The target is NifU-like protein.

Target sequence: MDDNREKIIEHSENPRNRGSMADPDGIGEIGNASSDVHLRVFIRVEENTITDIMYEIRDCPTSLACASIMTELAIGKDLDEAVTIEGEDIANALGGLPEDKLHSPNRAARALQEAIIDHVYRRRGA

Starting binder sequence: SMEEEARQREIRLFRRILGLFEELMKEAQEKIAAGIDVEENKALFEKYKEYYDTVAERLKEVLQ

Here is the predicted structure of the unmutated complex.
């Protein structure tokens, strides 16, 4: 399958769900405003299901593609299923990535997982 | 029942989160021991431990 580069280019040039969310139910963040790498993932949750997901990112095009396809993998999933999405799943969805580029899908997976955890953290007070 | 199914999903979620944080704390400690970004990894460890303890308490309550 020679089209993994096509998926990376497609998602980096036409990123899905890029942006912020005004009233998120959870936020995950890798890095910060002063870091070379910054990724913020916003989720909306209804009945333990991710119904909407967005992200803001300052990183390389491969990382943008990873964030883009991560949102497609996560949307519509129950939280207990979505939290298990790992960098390998994201890389495979893009058609595979070389070992030296696995930090990009790993960061996307971590940001999603942190958003889910933030949601759990928020609702413990309810 | 739907209530029991929802409870089981929540238990699975909390257990998965605990496992994730256990791995992240271990990784942070390994980096600290190796002298890699020591202050950053100390801060990450404390963050992950707080989340871990919170979720562990919630899981204990749900299992009761």
């Amino acid at each position: 399958m020679d089209d993994n580069r096509e998926k990376i280019i497609e998602h980096s040039e036409n990123p899905r769900n890029r942006g912020s969310m005004a009233d998120p139910d959870g936020i995950g963040e890798i890095g910060n405003a002063s870091s070379d790498v910054h990724l913020r993932v916003f989720i909306r949750v209804e009945e333990n299901t991710i119904t909407d997901i967005m992200y803001e990112i300052r990183d390389c095009p491969t990382s943008l593609a990873c964030a883009s396809i991560m949102t497609e993998l996560a949307i519509g999933k129950d939280l207990d299923e979505a939290v298990t999405i790992e960098g390998e799943d994201i890389a495979n969805a893009l058609g595979g990535l070389p070992e030296d580029k696995l930090h990009s899908p790993n960061r996307a997976a971590r940001a999603l997982q942190e958003a889910i955890i933030d949601h759990v953290y928020r609702r413990r007070g309810a | 029942s739907m209530e029991e199914e929802a409870r089981q999903r929540e238990i699975r979620l909390f257990r998965r989160i605990l496992g994730l944080f256990e791995e992240l704390m271990k990784e942070a400690q390994e980096k600290i021991a190796a002298g890699i970004d020591v202050e950053e990894n100390k801060a990450l460890f404390e963050k992950y431990k707080e989340y871990y303890d919170t979720v562990a308490e919630r899981l204990k309550e749900v299992l009761q």

All structures and binding outcomes here are computed, not measured, and reflect how a predictive model rates each variant's interface.

## Variant 1: position 13

Glycine in place of the binder's Leu13 is predicted to destabilize the complex greatly. In the starting design, this first-helix leucine rests against target Leu79, Asp80 and Val83. With glycine there is no reliable binding pose, probably because it removes that packing and also favors a helix less.

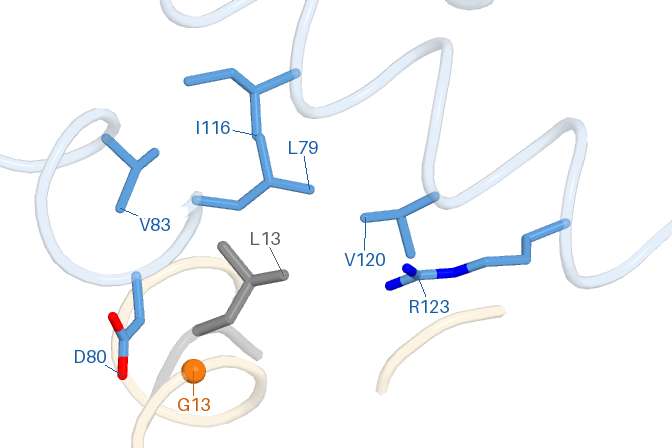
Glycine in place of Leu13 near target Leu79, Asp80 and Val83, with the old side chain gray, the new residue orange and the target blue. Dashes in these pictures mark polar contacts in a single prediction; the text counts only contacts that most of the models share.

## Variant 2: position 13

With asparagine in place of Leu13, the binder is predicted to bind much more weakly. Its placement on the target becomes uncertain. Asparagine is close to leucine in size but polar, which suggests that target Leu79 and Val83 need a nonpolar partner.

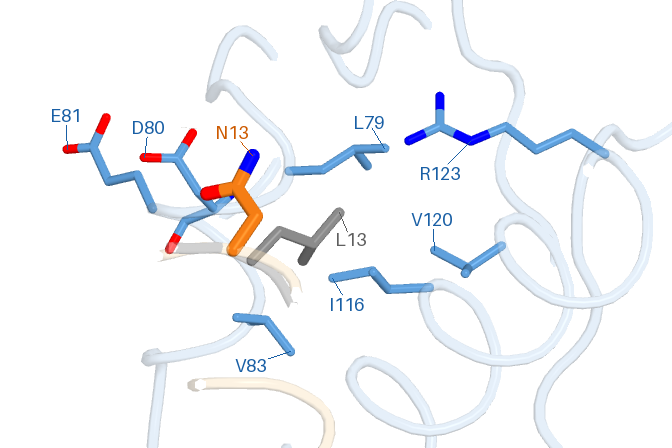
Asparagine in place of Leu13, overlaid on the working design's pose beside target Leu79, Asp80 and Val83.

## Variant 3: positions 20 and 54

Serine in place of Leu20 and aspartate in place of Thr54 are together predicted to destabilize the complex severely. Leu20, on the first helix, meets target Gln113, while Thr54, on the second, lies against target Tyr121. The variant has no dependable pose. Lost packing or the added charge could be responsible, but the two changes cannot be separated.

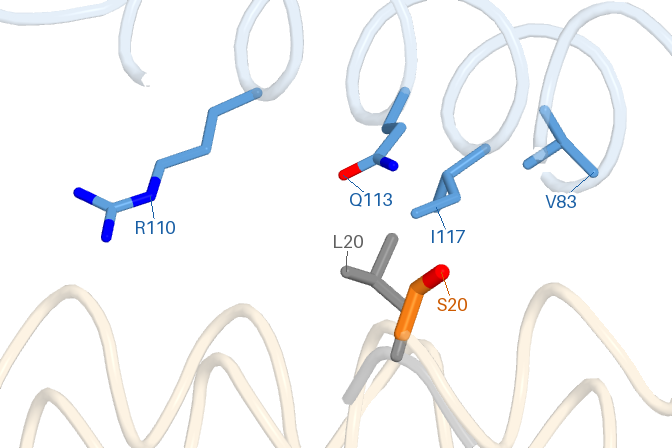
Serine in place of Leu20, with target Val83, Gln113 and Ile117.

## Variant 4: position 12

Lysine in place of Arg12 gives a binder predicted to bind more weakly. Both residues form a salt bridge from the first helix to target Asp80, and lysine also packs against it, so the contacts do not explain the loss.

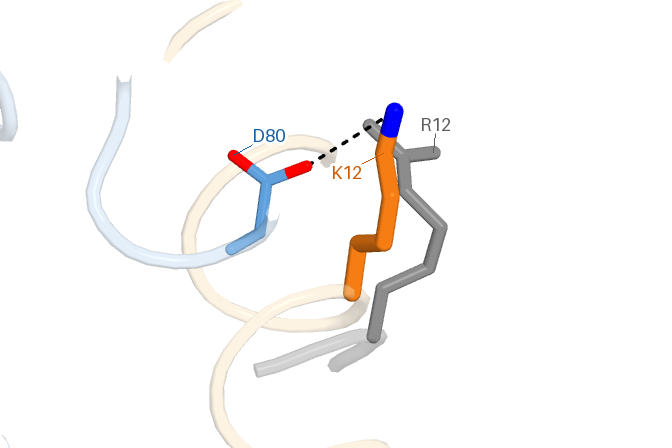
Lysine in place of Arg12, beside target Asp80.

## Variant 5: positions 24 and 48

This variant has histidine in place of Leu24 and valine in place of Tyr48, and is predicted to bind far more weakly. Beforehand, Leu24 leans on target Arg110, and Tyr48 on the second helix grazes target Glu114. Afterward the binder cannot be placed with confidence, and either change may be the cause.

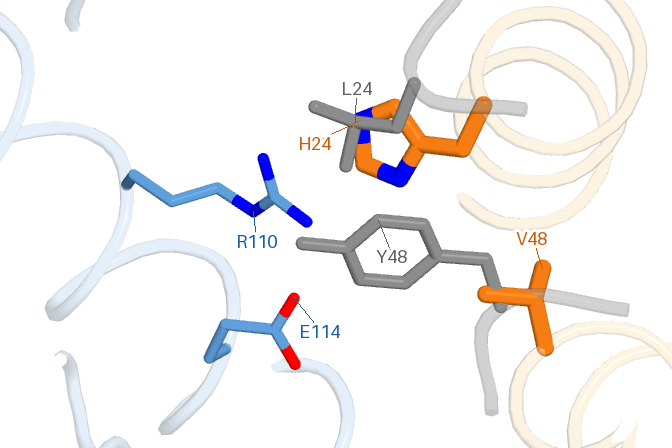
Histidine in place of Leu24 and valine in place of Tyr48, near target Arg110 and Glu114.

## Variant 6: position 9

Glutamine in place of Arg9 is predicted to destabilize the complex. The arginine, early in the first helix, pairs with target Asp78. Neutral glutamine cannot form that salt bridge, a plausible reason for the loss, although the new pose is too uncertain to interpret.

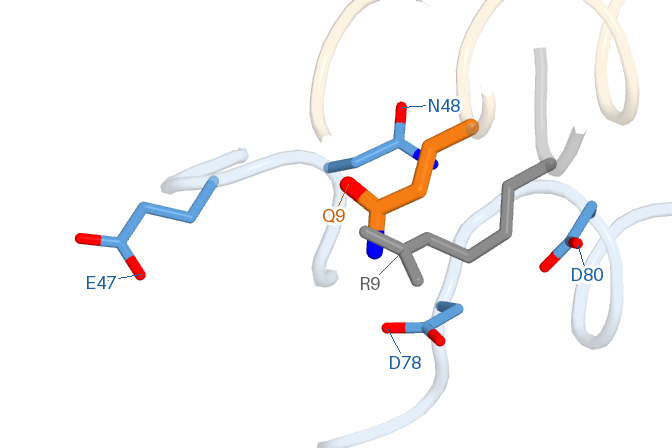
Glutamine in place of Arg9, with target Asp78 and Asp80.

## Variant 7: position 13

A binder with aspartate in place of Leu13 is predicted to bind much more weakly. No convincing pose emerges. A carboxylate would probably be costly to bury against target Leu79 and Val83, and target Asp80 may repel it.

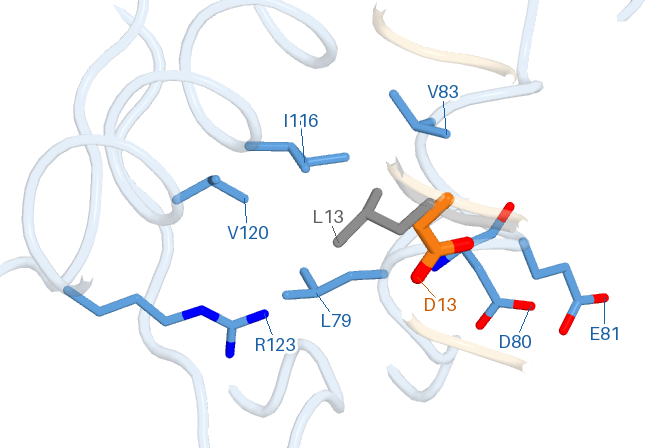
Aspartate in place of Leu13, superimposed on the working design's pose near target Leu79, Asp80 and Val83.

## Variant 8: position 20

Valine in place of Leu20 leaves predicted binding about the same. Leucine's packing against target Gln113 gives way to glancing contact with target Val83 and Gln113, so a smaller nonpolar residue seems tolerable here. The starting sequence remains the working design.

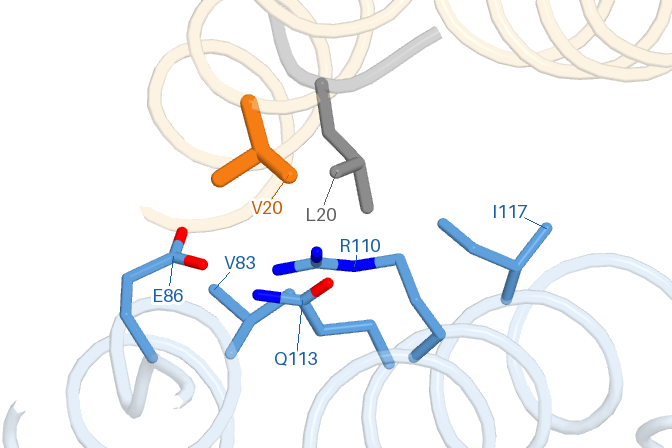
Valine in place of Leu20, near target Val83 and Gln113.

## Variant 9: position 24

Tryptophan in place of Leu24 is predicted to stabilize the complex greatly. Where leucine reaches only target Arg110, the broad indole ring also covers Gln113, Glu114 and Ile117 along the target helix, which likely explains the gain. Binder Glu27 picks up a salt bridge to target Arg110, while binder Lys47 loses its bridge to target Glu114. This becomes the working design.

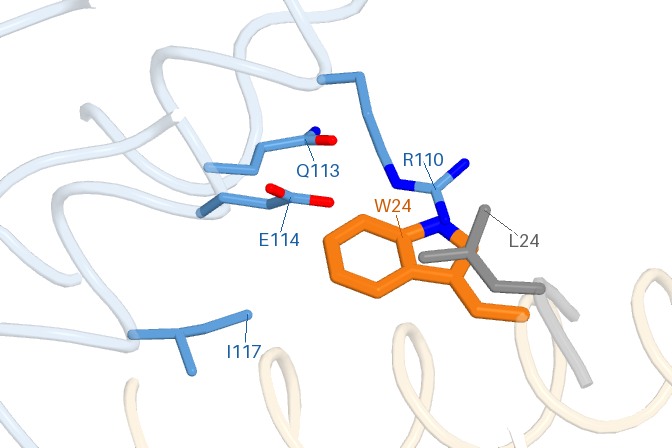
Tryptophan in place of Leu24, with target Arg110, Gln113, Glu114 and Ile117.

## Variant 10: position 13

On the new working design, glycine in place of Leu13 is predicted to destabilize the complex sharply. Here the leucine touches target Val120 as well as Leu79, Asp80 and Val83. Without it the pose is again unreliable, so binder Trp24 apparently cannot compensate.

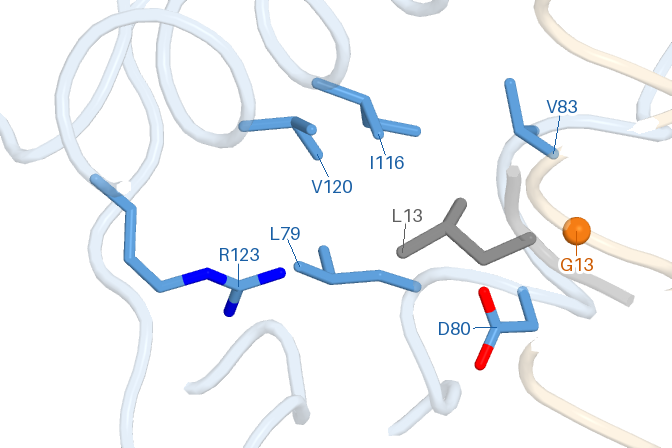
Glycine in place of Leu13, with target Leu79, Asp80, Val83 and Val120.

## Variant 11: positions 12 and 24

With histidine in place of Arg12 and aspartate in place of Trp24, the binder is predicted to bind far more weakly. It has no trustworthy pose. Mostly neutral histidine is a poor substitute in the salt bridge to target Asp80, and aspartate cannot span the target helix as tryptophan does, so both may contribute.

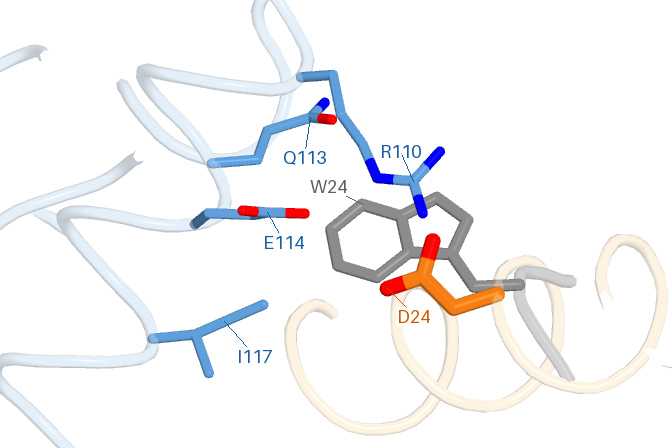
Aspartate in place of Trp24, overlaid on the working design's pose beside target Arg110, Gln113, Glu114 and Ile117.

## Variant 12: position 54

Predicted stability is essentially unchanged with leucine in place of Thr54. Either side chain sits against target Tyr121. Binder Glu50 loses its hydrogen bond to that tyrosine and binder Tyr51 loses contact with target Ile117, perhaps offsetting any benefit from a larger nonpolar group. Threonine stays.

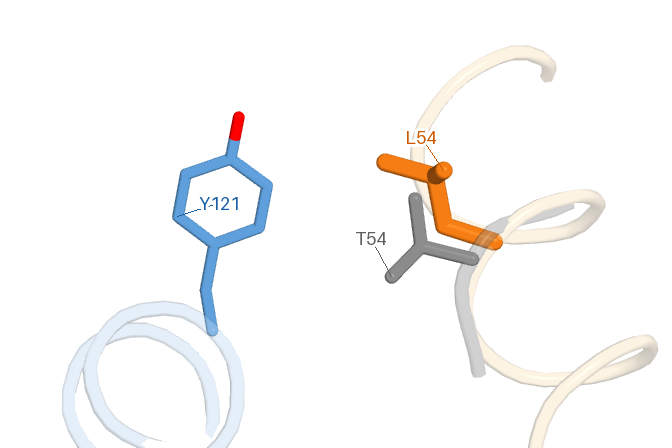
Leucine in place of Thr54, beside target Tyr121.

## Variant 13: position 24

Aspartate in place of Trp24, now alone, is predicted to destabilize the complex. It forms a salt bridge with target Arg110, which seems a poor trade for the ring's packing. Binder Glu27 and Tyr48 lose their links to that arginine, and binder Glu50 its hydrogen bond to target Tyr121. The loss is milder than in variant 11, suggesting that histidine at position 12 adds to the damage there.

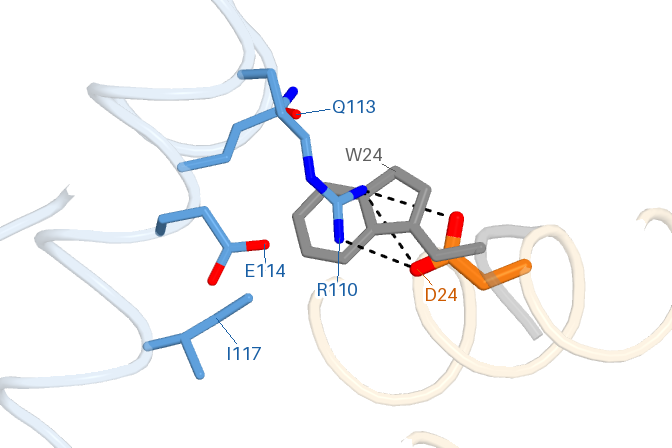
Aspartate in place of Trp24, with target Arg110, Gln113, Glu114 and Ile117.

## Variant 14: positions 16 and 55

Carrying tyrosine in place of Arg16 and isoleucine in place of Val55, the binder is predicted to bind more tightly. On the first helix, tyrosine gives up arginine's salt bridge and backbone hydrogen bond to target Asp80, keeps the packing against target Val83 and Thr84, and hydrogen-bonds to target Glu86. On the second, isoleucine brushes target Val120, where valine has no steady contact. Either change may provide the gain, and both enter the working design.

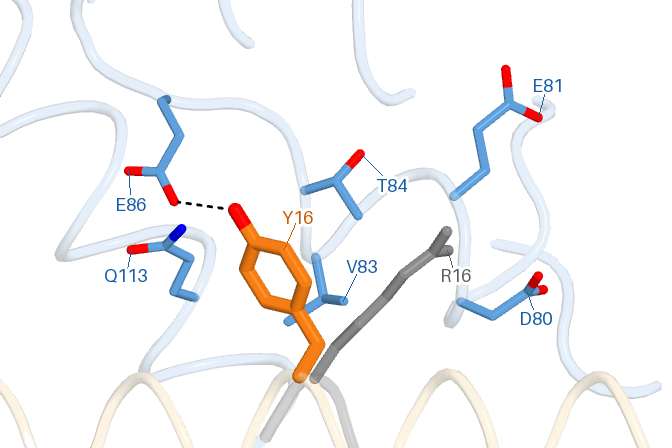
Tyrosine in place of Arg16, near target Asp80, Val83, Thr84 and Glu86.

## Variant 15: position 21

Leucine in place of Phe21 is predicted to stabilize the complex. Both contact target Ile117 from the first helix, and the gains appear on the second. Binder Lys47 regains its salt bridge with target Glu114, binder Glu50 packs against target Tyr121, and binder Tyr51 hydrogen-bonds to target Asp118. The smaller side chain may let that helix settle more closely. Leu21 is carried forward.

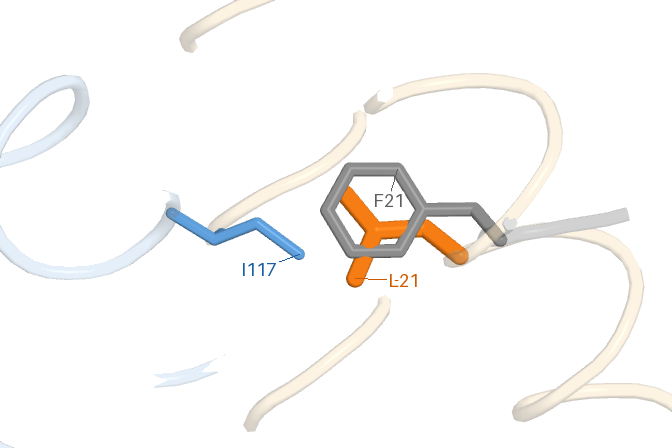
Leucine in place of Phe21, beside target Ile117.

## Variant 16: position 51

Phenylalanine in place of Tyr51 makes little difference to predicted binding. The ring still meets target Ile117 and Tyr121 but loses its packing and hydrogen bond with target Asp118, while binder Tyr48 gains a hydrogen bond to target Glu114. The hydroxyl appears dispensable, though the working design keeps tyrosine.

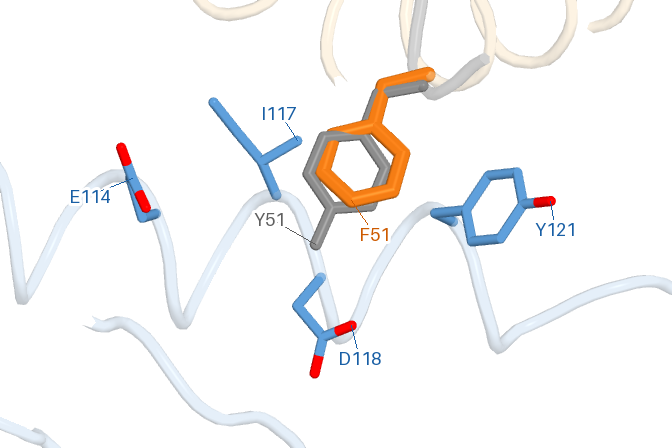
Phenylalanine in place of Tyr51, with target Ile117, Asp118 and Tyr121.

## Variant 17: position 61

With aspartate in place of Glu61, the complex is predicted to be about as stable as before. Neither residue makes lasting contact with the target from this end of the second helix, and the charge is the same. Glu61 is retained.

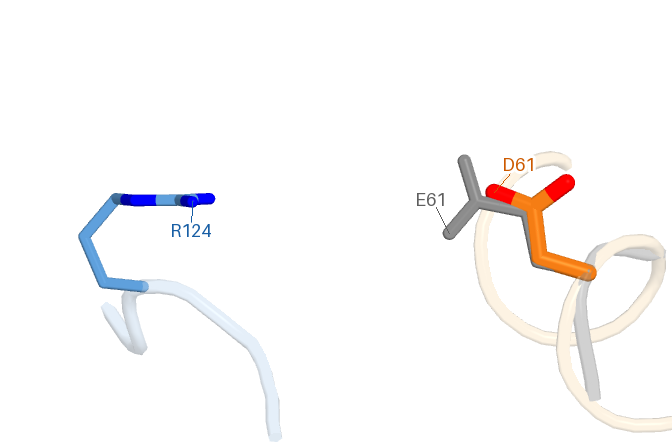
Aspartate in place of Glu61, shown with target Arg124.

## Variant 18: positions 21 and 58

Tyrosine in place of Leu21, combined with serine in place of Arg58, is predicted to destabilize the complex greatly. Tyr21 still touches target Ile117. On the second helix, Arg58 hydrogen-bonds to the backbone of target Val120 and Tyr121 and lies against target Arg124 despite their like charges, whereas serine only hydrogen-bonds to Arg124. Binder Tyr51 also loses target Asp118, although binder Tyr48 gains a hydrogen bond to target Glu114. The bulkier, more polar residue at 21, the lost backbone bonds, or both could explain the result. Neither change is kept.

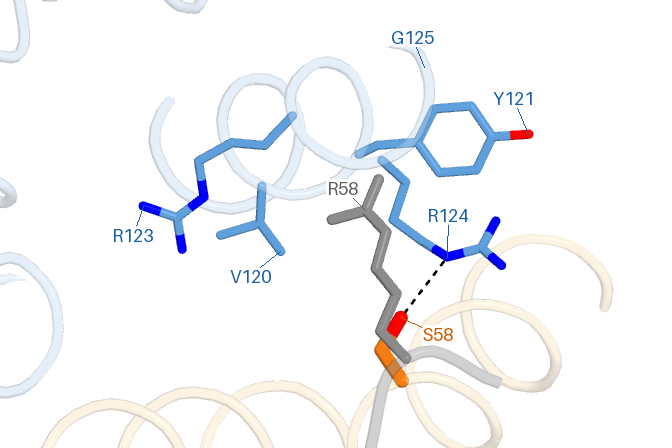
Serine in place of Arg58, near target Val120, Tyr121 and Arg124.

## The final design

The best design is variant 15, predicted to bind far more tightly than the start, with a confidently modelled interface. It has tyrosine in place of Arg16, leucine in place of Phe21, tryptophan in place of Leu24 and isoleucine in place of Val55.

Final binder sequence: SMEEEARQREIRLFRYILGLLEEWMKEAQEKIAAGIDVEENKALFEKYKEYYDTIAERLKEVLQ

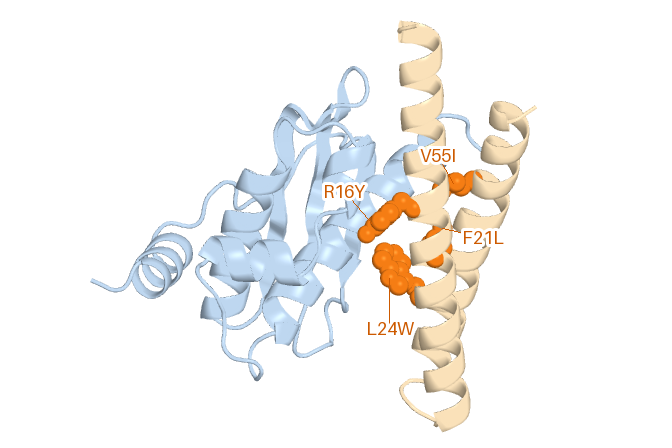
The whole final complex, with the target pale blue, the binder pale orange and the side chains that differ from the start as orange spheres.

## What this target wants

The predictions favor two nonpolar anchors on the binder's first helix: leucine at 13 against target Leu79 and Val83, and tryptophan at 24 across target Arg110, Gln113, Glu114 and Ile117. Between them, leucine is preferred to phenylalanine at 21, and position 20 accepts leucine or valine. Arginines at 9 and 12 suit the acidic patch at target Asp78 and Asp80. Tyrosine at 16 and isoleucine at 55 are supported only as a pair.

On the second helix, tyrosine or phenylalanine at 51 and threonine or leucine at 54 serve about equally against target Tyr121. Arginine at 58 reaches the target backbone and seems worth keeping, though it is never changed alone.

The predictions argue against glycine, asparagine or aspartate at 13, aspartate at 24, glutamine at 9 and even lysine at 12. The combined changes at 20 and 54, 24 and 48, 12 and 24, and 21 and 58 are also strongly disfavored, and each puts a more polar residue where a nonpolar one meets the target.